The target is a winged helix-turn-helix transcriptional regulator from a Gemmatimonadales bacterium.

Target sequence: MRRRFDPSYVTVAAHVLGVLSHETRLKLVLALTQGPASVSELCEYLGLPQSNVSHHLGILRGASLVADTRDGHFVFYHLDLSAWRLLGDGFFDQLLGGEDEVVLQNVLIRRTRPPAARRSTARAGGRR

Starting binder sequence: PSFEIEIKKPGVTAAEIVQDIADEYLRRVREALDDGDDEALERLTQPGPNVYDLIYAILEAQQQ

The predicted pose of the binder on its target:
Amino acid sequence: MRRRFDPSYVTVAAHVLGVLSHETRLKLVLALTQGPASVSELCEYLGLPQSNVSHHLGILRGASLVADTRDGHFVFYHLDLSAWRLLGDGFFDQLLGGEDEVVLQNVLIRRTRPPAARRSTARAGGRR
Amino acid sequence: PSFEIEIKKPGVTAAEIVQDIADEYLRRVREALDDGDDEALERLTQPGPNVYDLIYAILEAQQQ
Repeated sequence: MRRRFDPSYVTVAAHVLGVLSHETRLKLVLALTQGPASVSELCEYLGLPQSNVSHHLGILRGASLVADTRDGHFVFYHLDLSAWRLLGDGFFDQLLGGEDEVVLQNVLIRRTRPPAARRSTARAGGRR
Repeated sequence: PSFEIEIKKPGVTAAEIVQDIADEYLRRVREALDDGDDEALERLTQPGPNVYDLIYAILEAQQQ
């Protein structure tokens, strides 16, 4: 008897990817990469009603992609950096493993060559 | 710090990039299951993927 797979991990990963494949949520994340913002600022930036933006911010917060901070009377949303630090090396390392690139329908994903690869002491290839 | 995305044609949206990546992830999970590749399954099913690299790669690709 062999245990090959725990379905809960795929469910979690599919949930996060589903969260990111929604146009409004990706736009919110992209806006927040430029700095913290209030709900009213995000609504103005996206041209969307507050109920819609708040709904999607809630989904992003539940997935640990954003967090809110209270400053006096206002709530500001920002990327949740502590969650990202806890997740380690990154999604593409999980995806590609030892491969250097993958060609998809619309994009090519490529591992970036580290500058240390040209130094003889750093010739420990395949580590990335 | 480790990956970049190159867009293969004009007009590709960020949502299309995410969908391509999601499709490939699920394809690799299915392949690992079919092949009994326990090492790949463990790698692919770690809890909570780090989406920071994904977001940065999308942003950089859209600046090209």

All structures and binding changes here are predictions, not measurements.

## Step 1

Does mutating the binder's Val18 to Lys, Gln46 to Thr and Pro47 to Met enhance affinity over the starting design?

Result: No, predicted affinity is greatly diminished, so the mutations are dropped. Val18, in the binder's first helix, lies against target Leu20 and Ser21, while loop residues 46 and 47 only graze the target. The variant cannot be placed reliably, perhaps because lysine brings charge to a partly nonpolar contact.

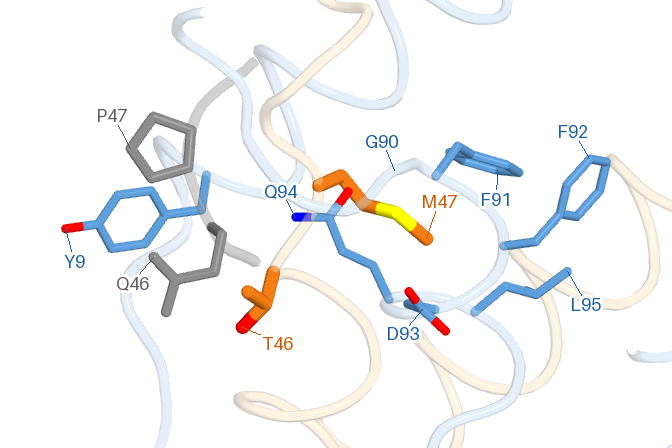
Pro47 to Met and Gln46 to Thr, overlaid on the earlier pose near target Tyr9 and Gln94, with old side chains gray, new ones orange and target residues blue. Only one of the repeated predictions is pictured each time, with dashes for its possible hydrogen bonds; the text follows the consensus of the predictions, so the two can differ.

## Step 2

Would Asp20 to Glu and Arg43 to Val hurt how this binder sticks to the target?

Result: Yes, they are predicted to hurt, and both are discarded. Binder Asp20, in the first helix, hydrogen-bonds to target Gln105 and Asn106; binder Arg43, in the second, bonds to the backbone of target Gln94 and Leu95. The new pose is uncertain, but glutamate may overreach, and valine's side chain cannot hydrogen-bond.

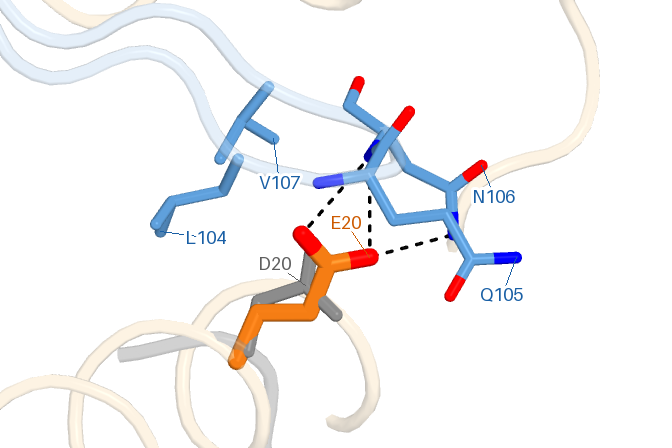
Asp20 to Glu beside target Leu104, Gln105 and Asn106.

## Step 3

What do Ile5 to Tyr, Lys9 to His and Thr45 to Phe do to binding?

Result: They severely impair predicted binding and are rejected. The binder's strand residue Ile5 rests against target Phe92 and Val107, its second-helix Thr45 meets target Phe5 and Tyr9, and its loop Lys9 is peripheral. No dependable pose emerges; the large rings may crowd these sites.

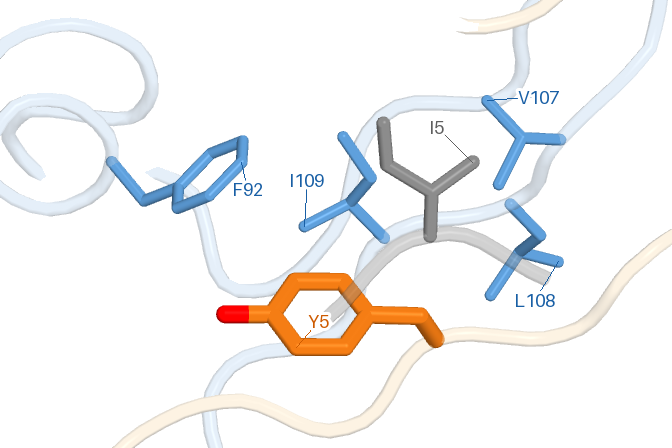
Ile5 to Tyr near target Phe92 and Val107.

## Step 4

Is it true that Phe3 to Leu, Lys8 to Ile, Glu16 to Ser and Thr45 to Leu would leave binding unaffected?

Result: No, binding is predicted to drop sharply, and none is kept. Binder Phe3, in the strand, contacts target Phe92 and Leu96, and binder Lys8, just beyond it, hydrogen-bonds to target Leu104's backbone. Smaller or nonpolar replacements could forfeit these contacts. Binder Thr45 changes too, as does the marginal Glu16, and the unresolved pose leaves the cause open.

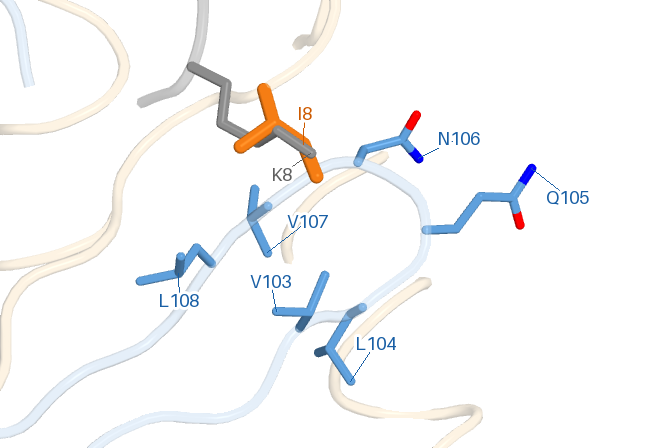
Lys8 to Ile near target Leu104, Asn106 and Val107.

## Step 5

Would Ile7 to Leu and Glu24 to Ser leave the binder binding any differently from the best design so far?

Result: Yes, more weakly in the model, so neither stays. Binder position 7, in the strand, still grazes target Asn106 and Val107, and position 24, in the first helix, still touches target Leu104. The damage may be indirect: binder Arg28 loses its salt bridge to target Glu99, and binder Arg43 its bonds to the target backbone.

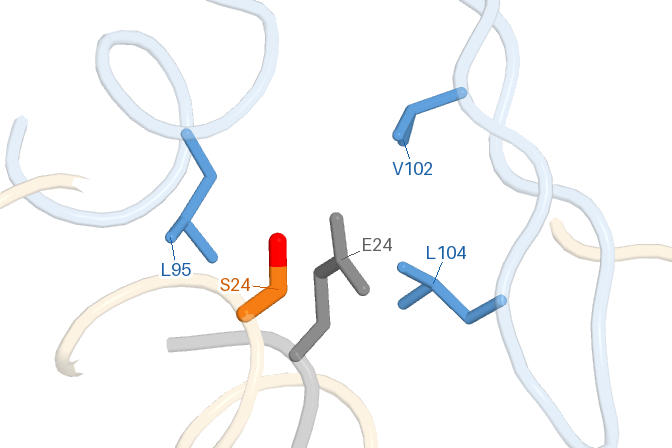
Glu24 to Ser near target Leu95, Val102 and Leu104.

## Step 6

Does the variant with Ile7 to Pro and Ile21 to Asn show enhanced affinity?

Result: No, computed affinity is much diminished, and the variant is set aside. Binder Ile21, in the first helix, nestles among target Phe91, Phe92 and Ile109, an oily setting ill suited to asparagine. Proline could also distort the binder's strand. With no trustworthy pose, either explanation is possible.

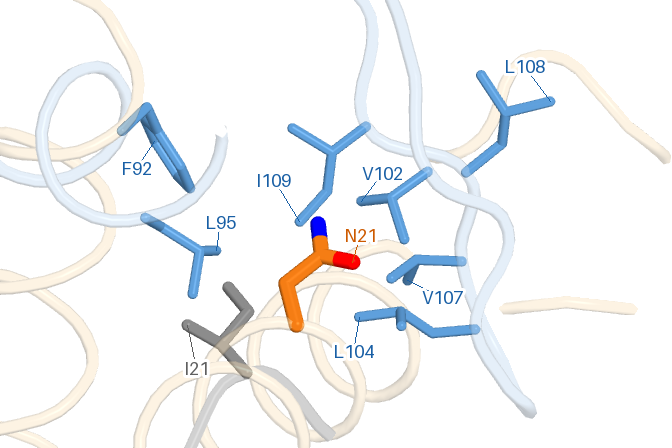
Ile21 to Asn, overlaid on the earlier pose near target Phe92 and Ile109.

## Step 7

Would Ile5 to Met, Glu6 to Ile, Lys8 to Glu and Leu54 to Glu hurt binding?

Result: Yes, they are expected to hurt, and all are dropped. The pose is unclear. Besides altering the binder's contacts at Ile5 and Lys8, the mutations remove the charge that pairs its strand residue Glu6 with target Arg110. They also put charge where its third-helix Leu54 meets target Phe92, which is plausibly costly.

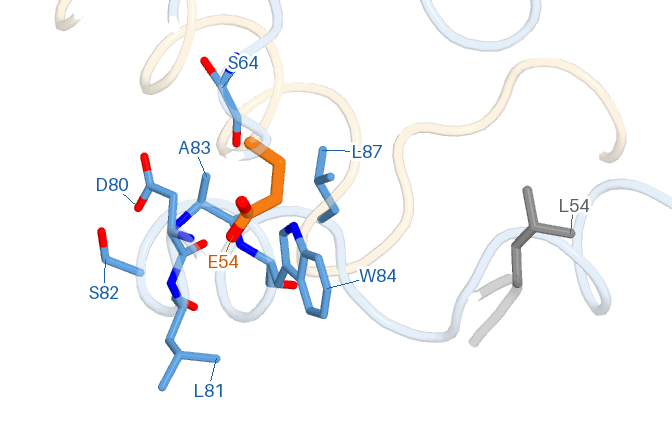
Leu54 to Glu, overlaid on the earlier pose near target Trp84 and Leu87.

## Step 8

What do Ala22 to Lys and Ile55 to Val do to binding?

Result: They enhance predicted binding, giving a new best design so far. Binder Lys22, in the first helix, keeps alanine's contact with target Leu17, presumably through its hydrocarbon stem. In the third helix, binder Val55 retains target Val29 and trades Trp84 for Leu26, so the smaller side chain may fit better. Binder Lys8 also gains a hydrogen bond to target Gln105's backbone. Neither mutation is tested alone.

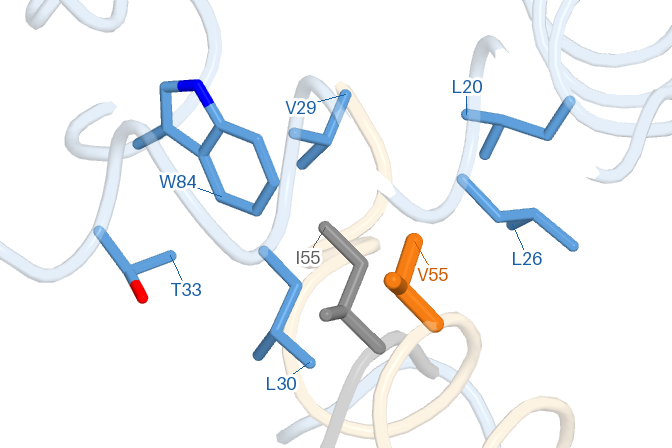
Ile55 to Val near target Leu26, Val29 and Trp84.

## Step 9

Is it true that Ile17 to Leu, Asp38 to Lys and Asp53 to Thr would leave binding unaffected?

Result: No, predicted binding falls, and the mutations are discarded. Binder position 17, in the first helix, still touches target Val107, and position 38, in the second, has no lasting contact either way. Third-helix Asp53 of the binder hydrogen-bonds to target Phe91's backbone and touches Gly90 and Phe92. Threonine holds none of this, a likely contributor.

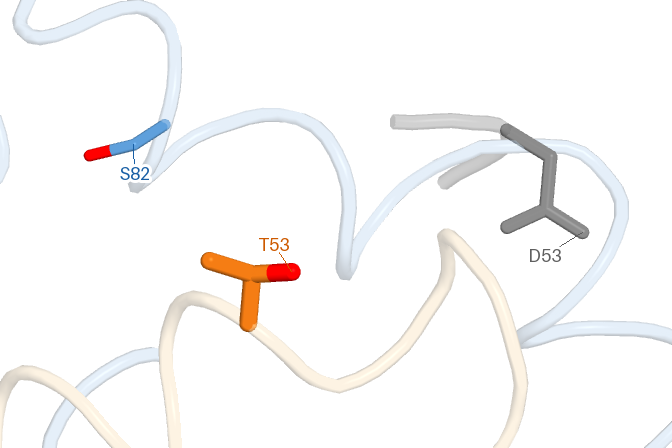
Asp53 to Thr near target Ser82, with the old binder overlaid on the new pose.

## Step 10

Would Ile7 to Tyr, Asp38 to Glu, Gln46 to Ile and Pro47 to Tyr make the binder bind any differently?

Result: Yes, it is predicted to bind more weakly, so none is retained. All these binder positions remain at or beyond the interface's edge, which explains little. Hydrophobic losses elsewhere may matter more: binder Ile5 leaves target Phe92, and binder Tyr52 leaves target Trp84.

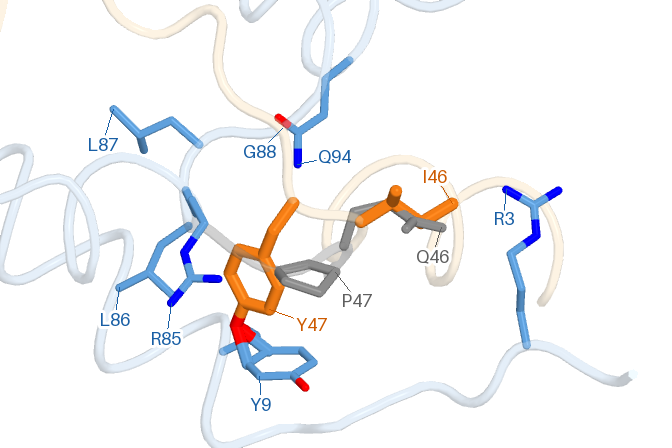
Pro47 to Tyr and Gln46 to Ile near target Arg3, Tyr9 and Gln94.

## Step 11

Do Val18 to Glu, Leu33 to Arg, Val51 to Glu and Ile58 to Asn enhance affinity?

Result: No, predicted affinity is far lower, and the set is rejected. Binder Val18 and loop residue Val51 contact target Leu20, first-helix Leu33 meets target Phe5, and third-helix Ile58 meets target Leu26. Every replacement is polar or charged, and so probably costly to bury. The model finds no convincing pose.

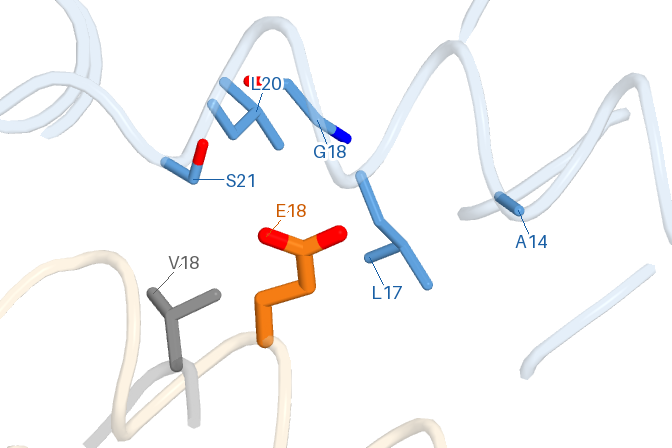
Val18 to Glu near target Leu17, Leu20 and Ser21.

## Step 12

Would Glu24 to Asn, Pro47 to Glu and Asp53 to Val hurt binding?

Result: Yes, they are predicted to hurt badly, and are dropped. Binder Glu24 touches target Leu104, and binder Pro47 skims target Leu86 to Gly88. The pose is uncertain, but valine cannot reproduce binder Asp53's hydrogen bond to target Phe91, echoing step 9.

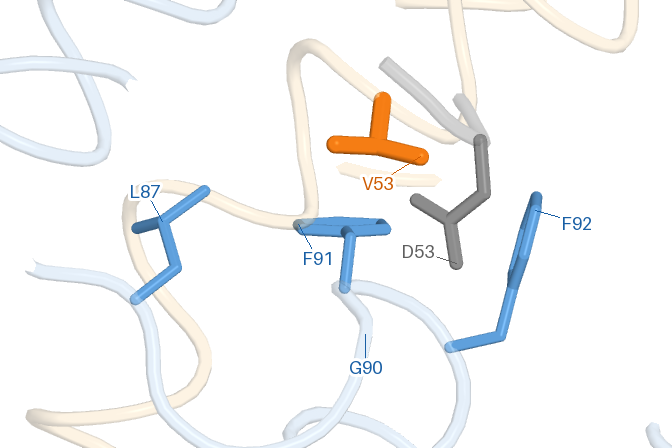
Asp53 to Val, overlaid on the earlier pose near target Phe91 and Phe92.

## Step 13

What do Phe3 to Tyr, Ile5 to Leu, Glu24 to Phe and Pro47 to Asp do to binding?

Result: They leave predicted binding about unchanged and are not adopted. Binder Tyr3 keeps only target Phe92 from a broad patch, and binder Leu5 trades target Phe92 and Val107 for Ile109. Meanwhile, binder Phe24 adds target Leu95 and Val102, and binder Asp47's backbone hydrogen-bonds to target Tyr9. Gains and losses may cancel.

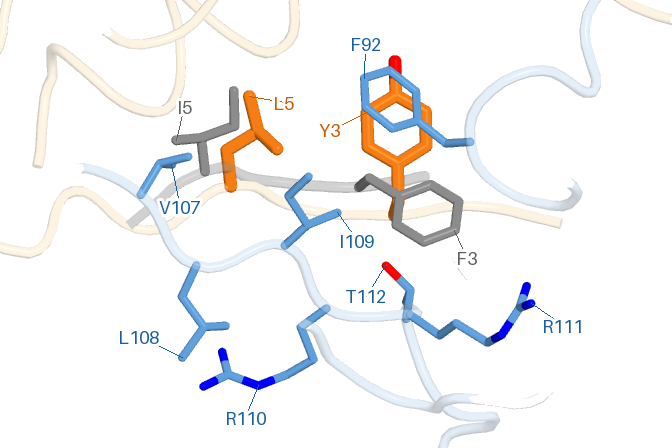
Phe3 to Tyr and Ile5 to Leu near target Phe92, Val107 and Ile109.

## Step 14

Is it true that Phe3 to Leu and Val18 to Phe would leave binding unaffected?

Result: No, binding is expected to drop, and both are discarded. Binder Leu3 holds target Phe92 but loses Asp93, Leu96 and Ile109 to Arg111. Binder Phe18 newly reaches target Leu26, apparently too little to compensate, especially as binder Lys8 and Asp20 lose hydrogen bonds to target Gln105.

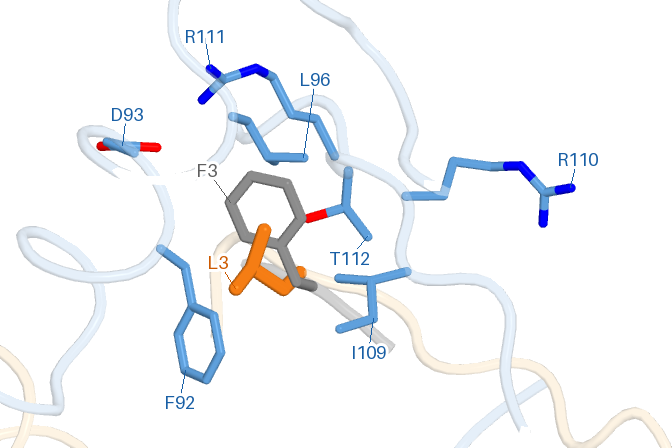
Phe3 to Leu near target Phe92, Leu96 and Arg111.

## Step 15

Would Phe3 to Tyr, Val18 to Thr, Arg43 to Met and Val55 to Trp make the binder bind any differently?

Result: Yes, far more weakly by prediction, so none stays. No reliable pose is found. The binder gains hydroxyls at two largely nonpolar contacts, loses Arg43's hydrogen-bonding side chain, and may be too bulky at position 55 beside target Leu26 and Val29. These effects cannot be separated.

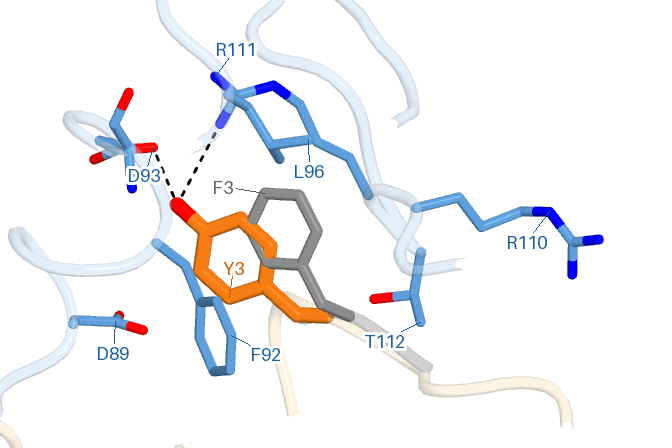
Phe3 to Tyr near target Phe92, Asp93 and Leu96.

## Step 16

Do Ile5 to Thr, Leu26 to Ala, Pro49 to His and Leu54 to Met enhance affinity?

Result: No, modelled affinity is greatly diminished, and the variant is rejected. Binder Thr5 loses target Phe92, and first-helix Ala26 loses a faint contact with target Val10. Binder loop residue His49 bonds to target Tyr9 but leaves Phe91, as does binder Met54, which gains target Leu17. Poorer coverage of the target's phenylalanines may contribute, although other binder residues move in.

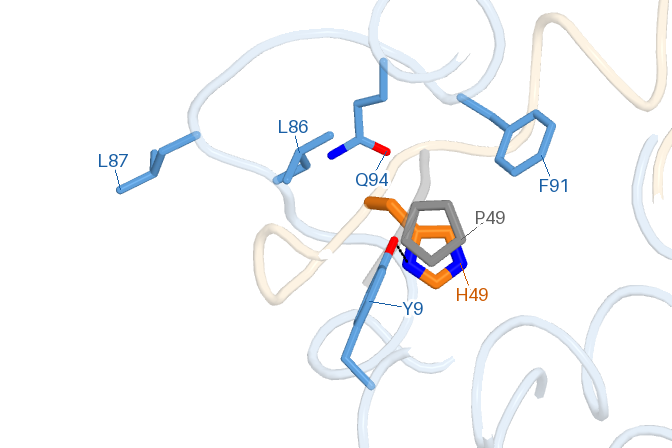
Pro49 to His near target Tyr9, Phe91 and Gln94.

## Step 17

Would Ser2 to Pro, Pro49 to Leu and Tyr52 to Phe hurt binding?

Result: No, they should help, according to the model, and all are carried forward. Binder Pro2 preserves the backbone hydrogen bonds to target Thr112. Binder Leu49, unlike histidine, keeps target Phe91 and adds Ala13 and Val16. Binder Phe52, in the third helix, keeps target Trp84 and adds Thr33. Wider nonpolar contact plausibly explains the joint gain.

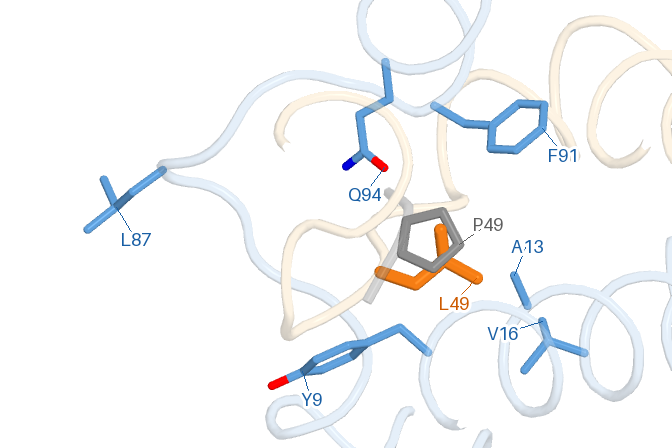
Pro49 to Leu near target Ala13, Val16 and Phe91.

## Step 18

What do Glu4 to Val, Val12 to Leu, Asn50 to Gln and Ile58 to Val do to binding?

Result: They enhance predicted binding and are kept. Binder Val4, a good strand former, maintains the backbone pairing with target Arg110. Binder Leu12, in a loop, still touches target Asn106, and binder Val58 still touches target Leu26. Binder loop residue Gln50 actually loses a backbone hydrogen bond to target Phe91. Added contacts from binder Phe3, Glu6 and Lys8 suggest a snugger strand, but the cause is unclear.

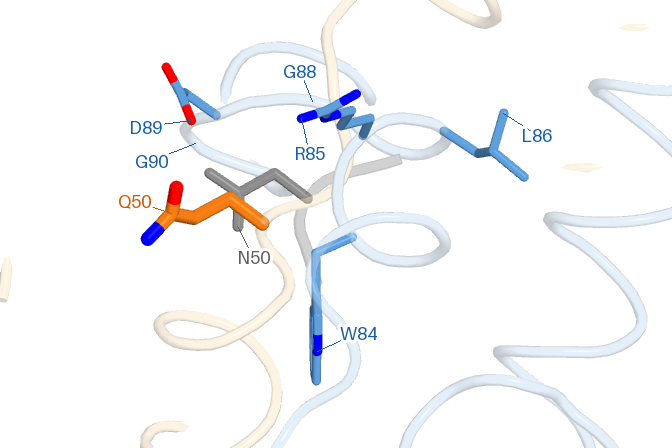
Asn50 to Gln near target Gly88, Asp89 and Gly90.

## What this target wants

The best design combines steps 8, 17 and 18. It has a confidently modelled interface and is predicted to bind far better than the start.

Final binder sequence: PPFVIEIKKPGLTAAEIVQDIKDEYLRRVREALDDGDDEALERLTQPGLQVFDLVYAVLEAQQQ

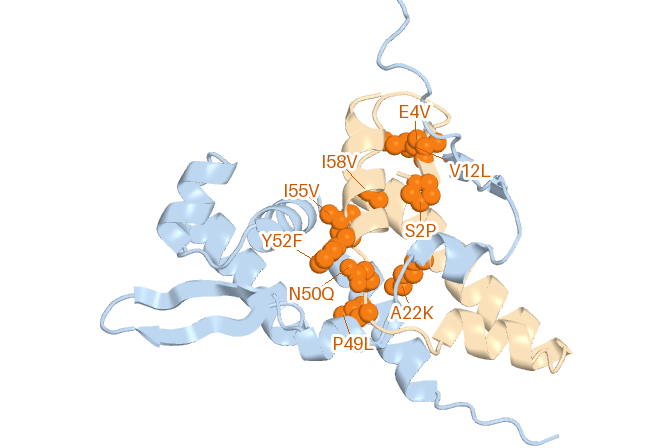
The final complex, with the target pale blue, the binder pale orange and mutated side chains as orange spheres.

The predictions favor a binder strand paired with target Asn106 to Thr112, and a hydrophobic surface of Phe3, Ile5, Ile21 and Leu54 around target Phe91 and Phe92. They also favor compact nonpolar binder residues at 18, 51, 55 and 58 against target Leu20 and Leu26, leucine at 49, and phenylalanine at 52 against target Trp84.

The binder's polar anchors appear worth keeping: Glu6 for target Arg110, Lys8 and Asp20 for target Leu104 to Asn106, Arg28 for target Glu99, Arg43 for target Gln94 and Leu95, and Asp53 for target Phe91.

The predictions disfavor stripping these anchors, placing polar or charged groups in the hydrophobic contacts, and adding bulk at binder positions 18, 45 or 55. Because mutations always come in groups, each single-position preference remains an inference.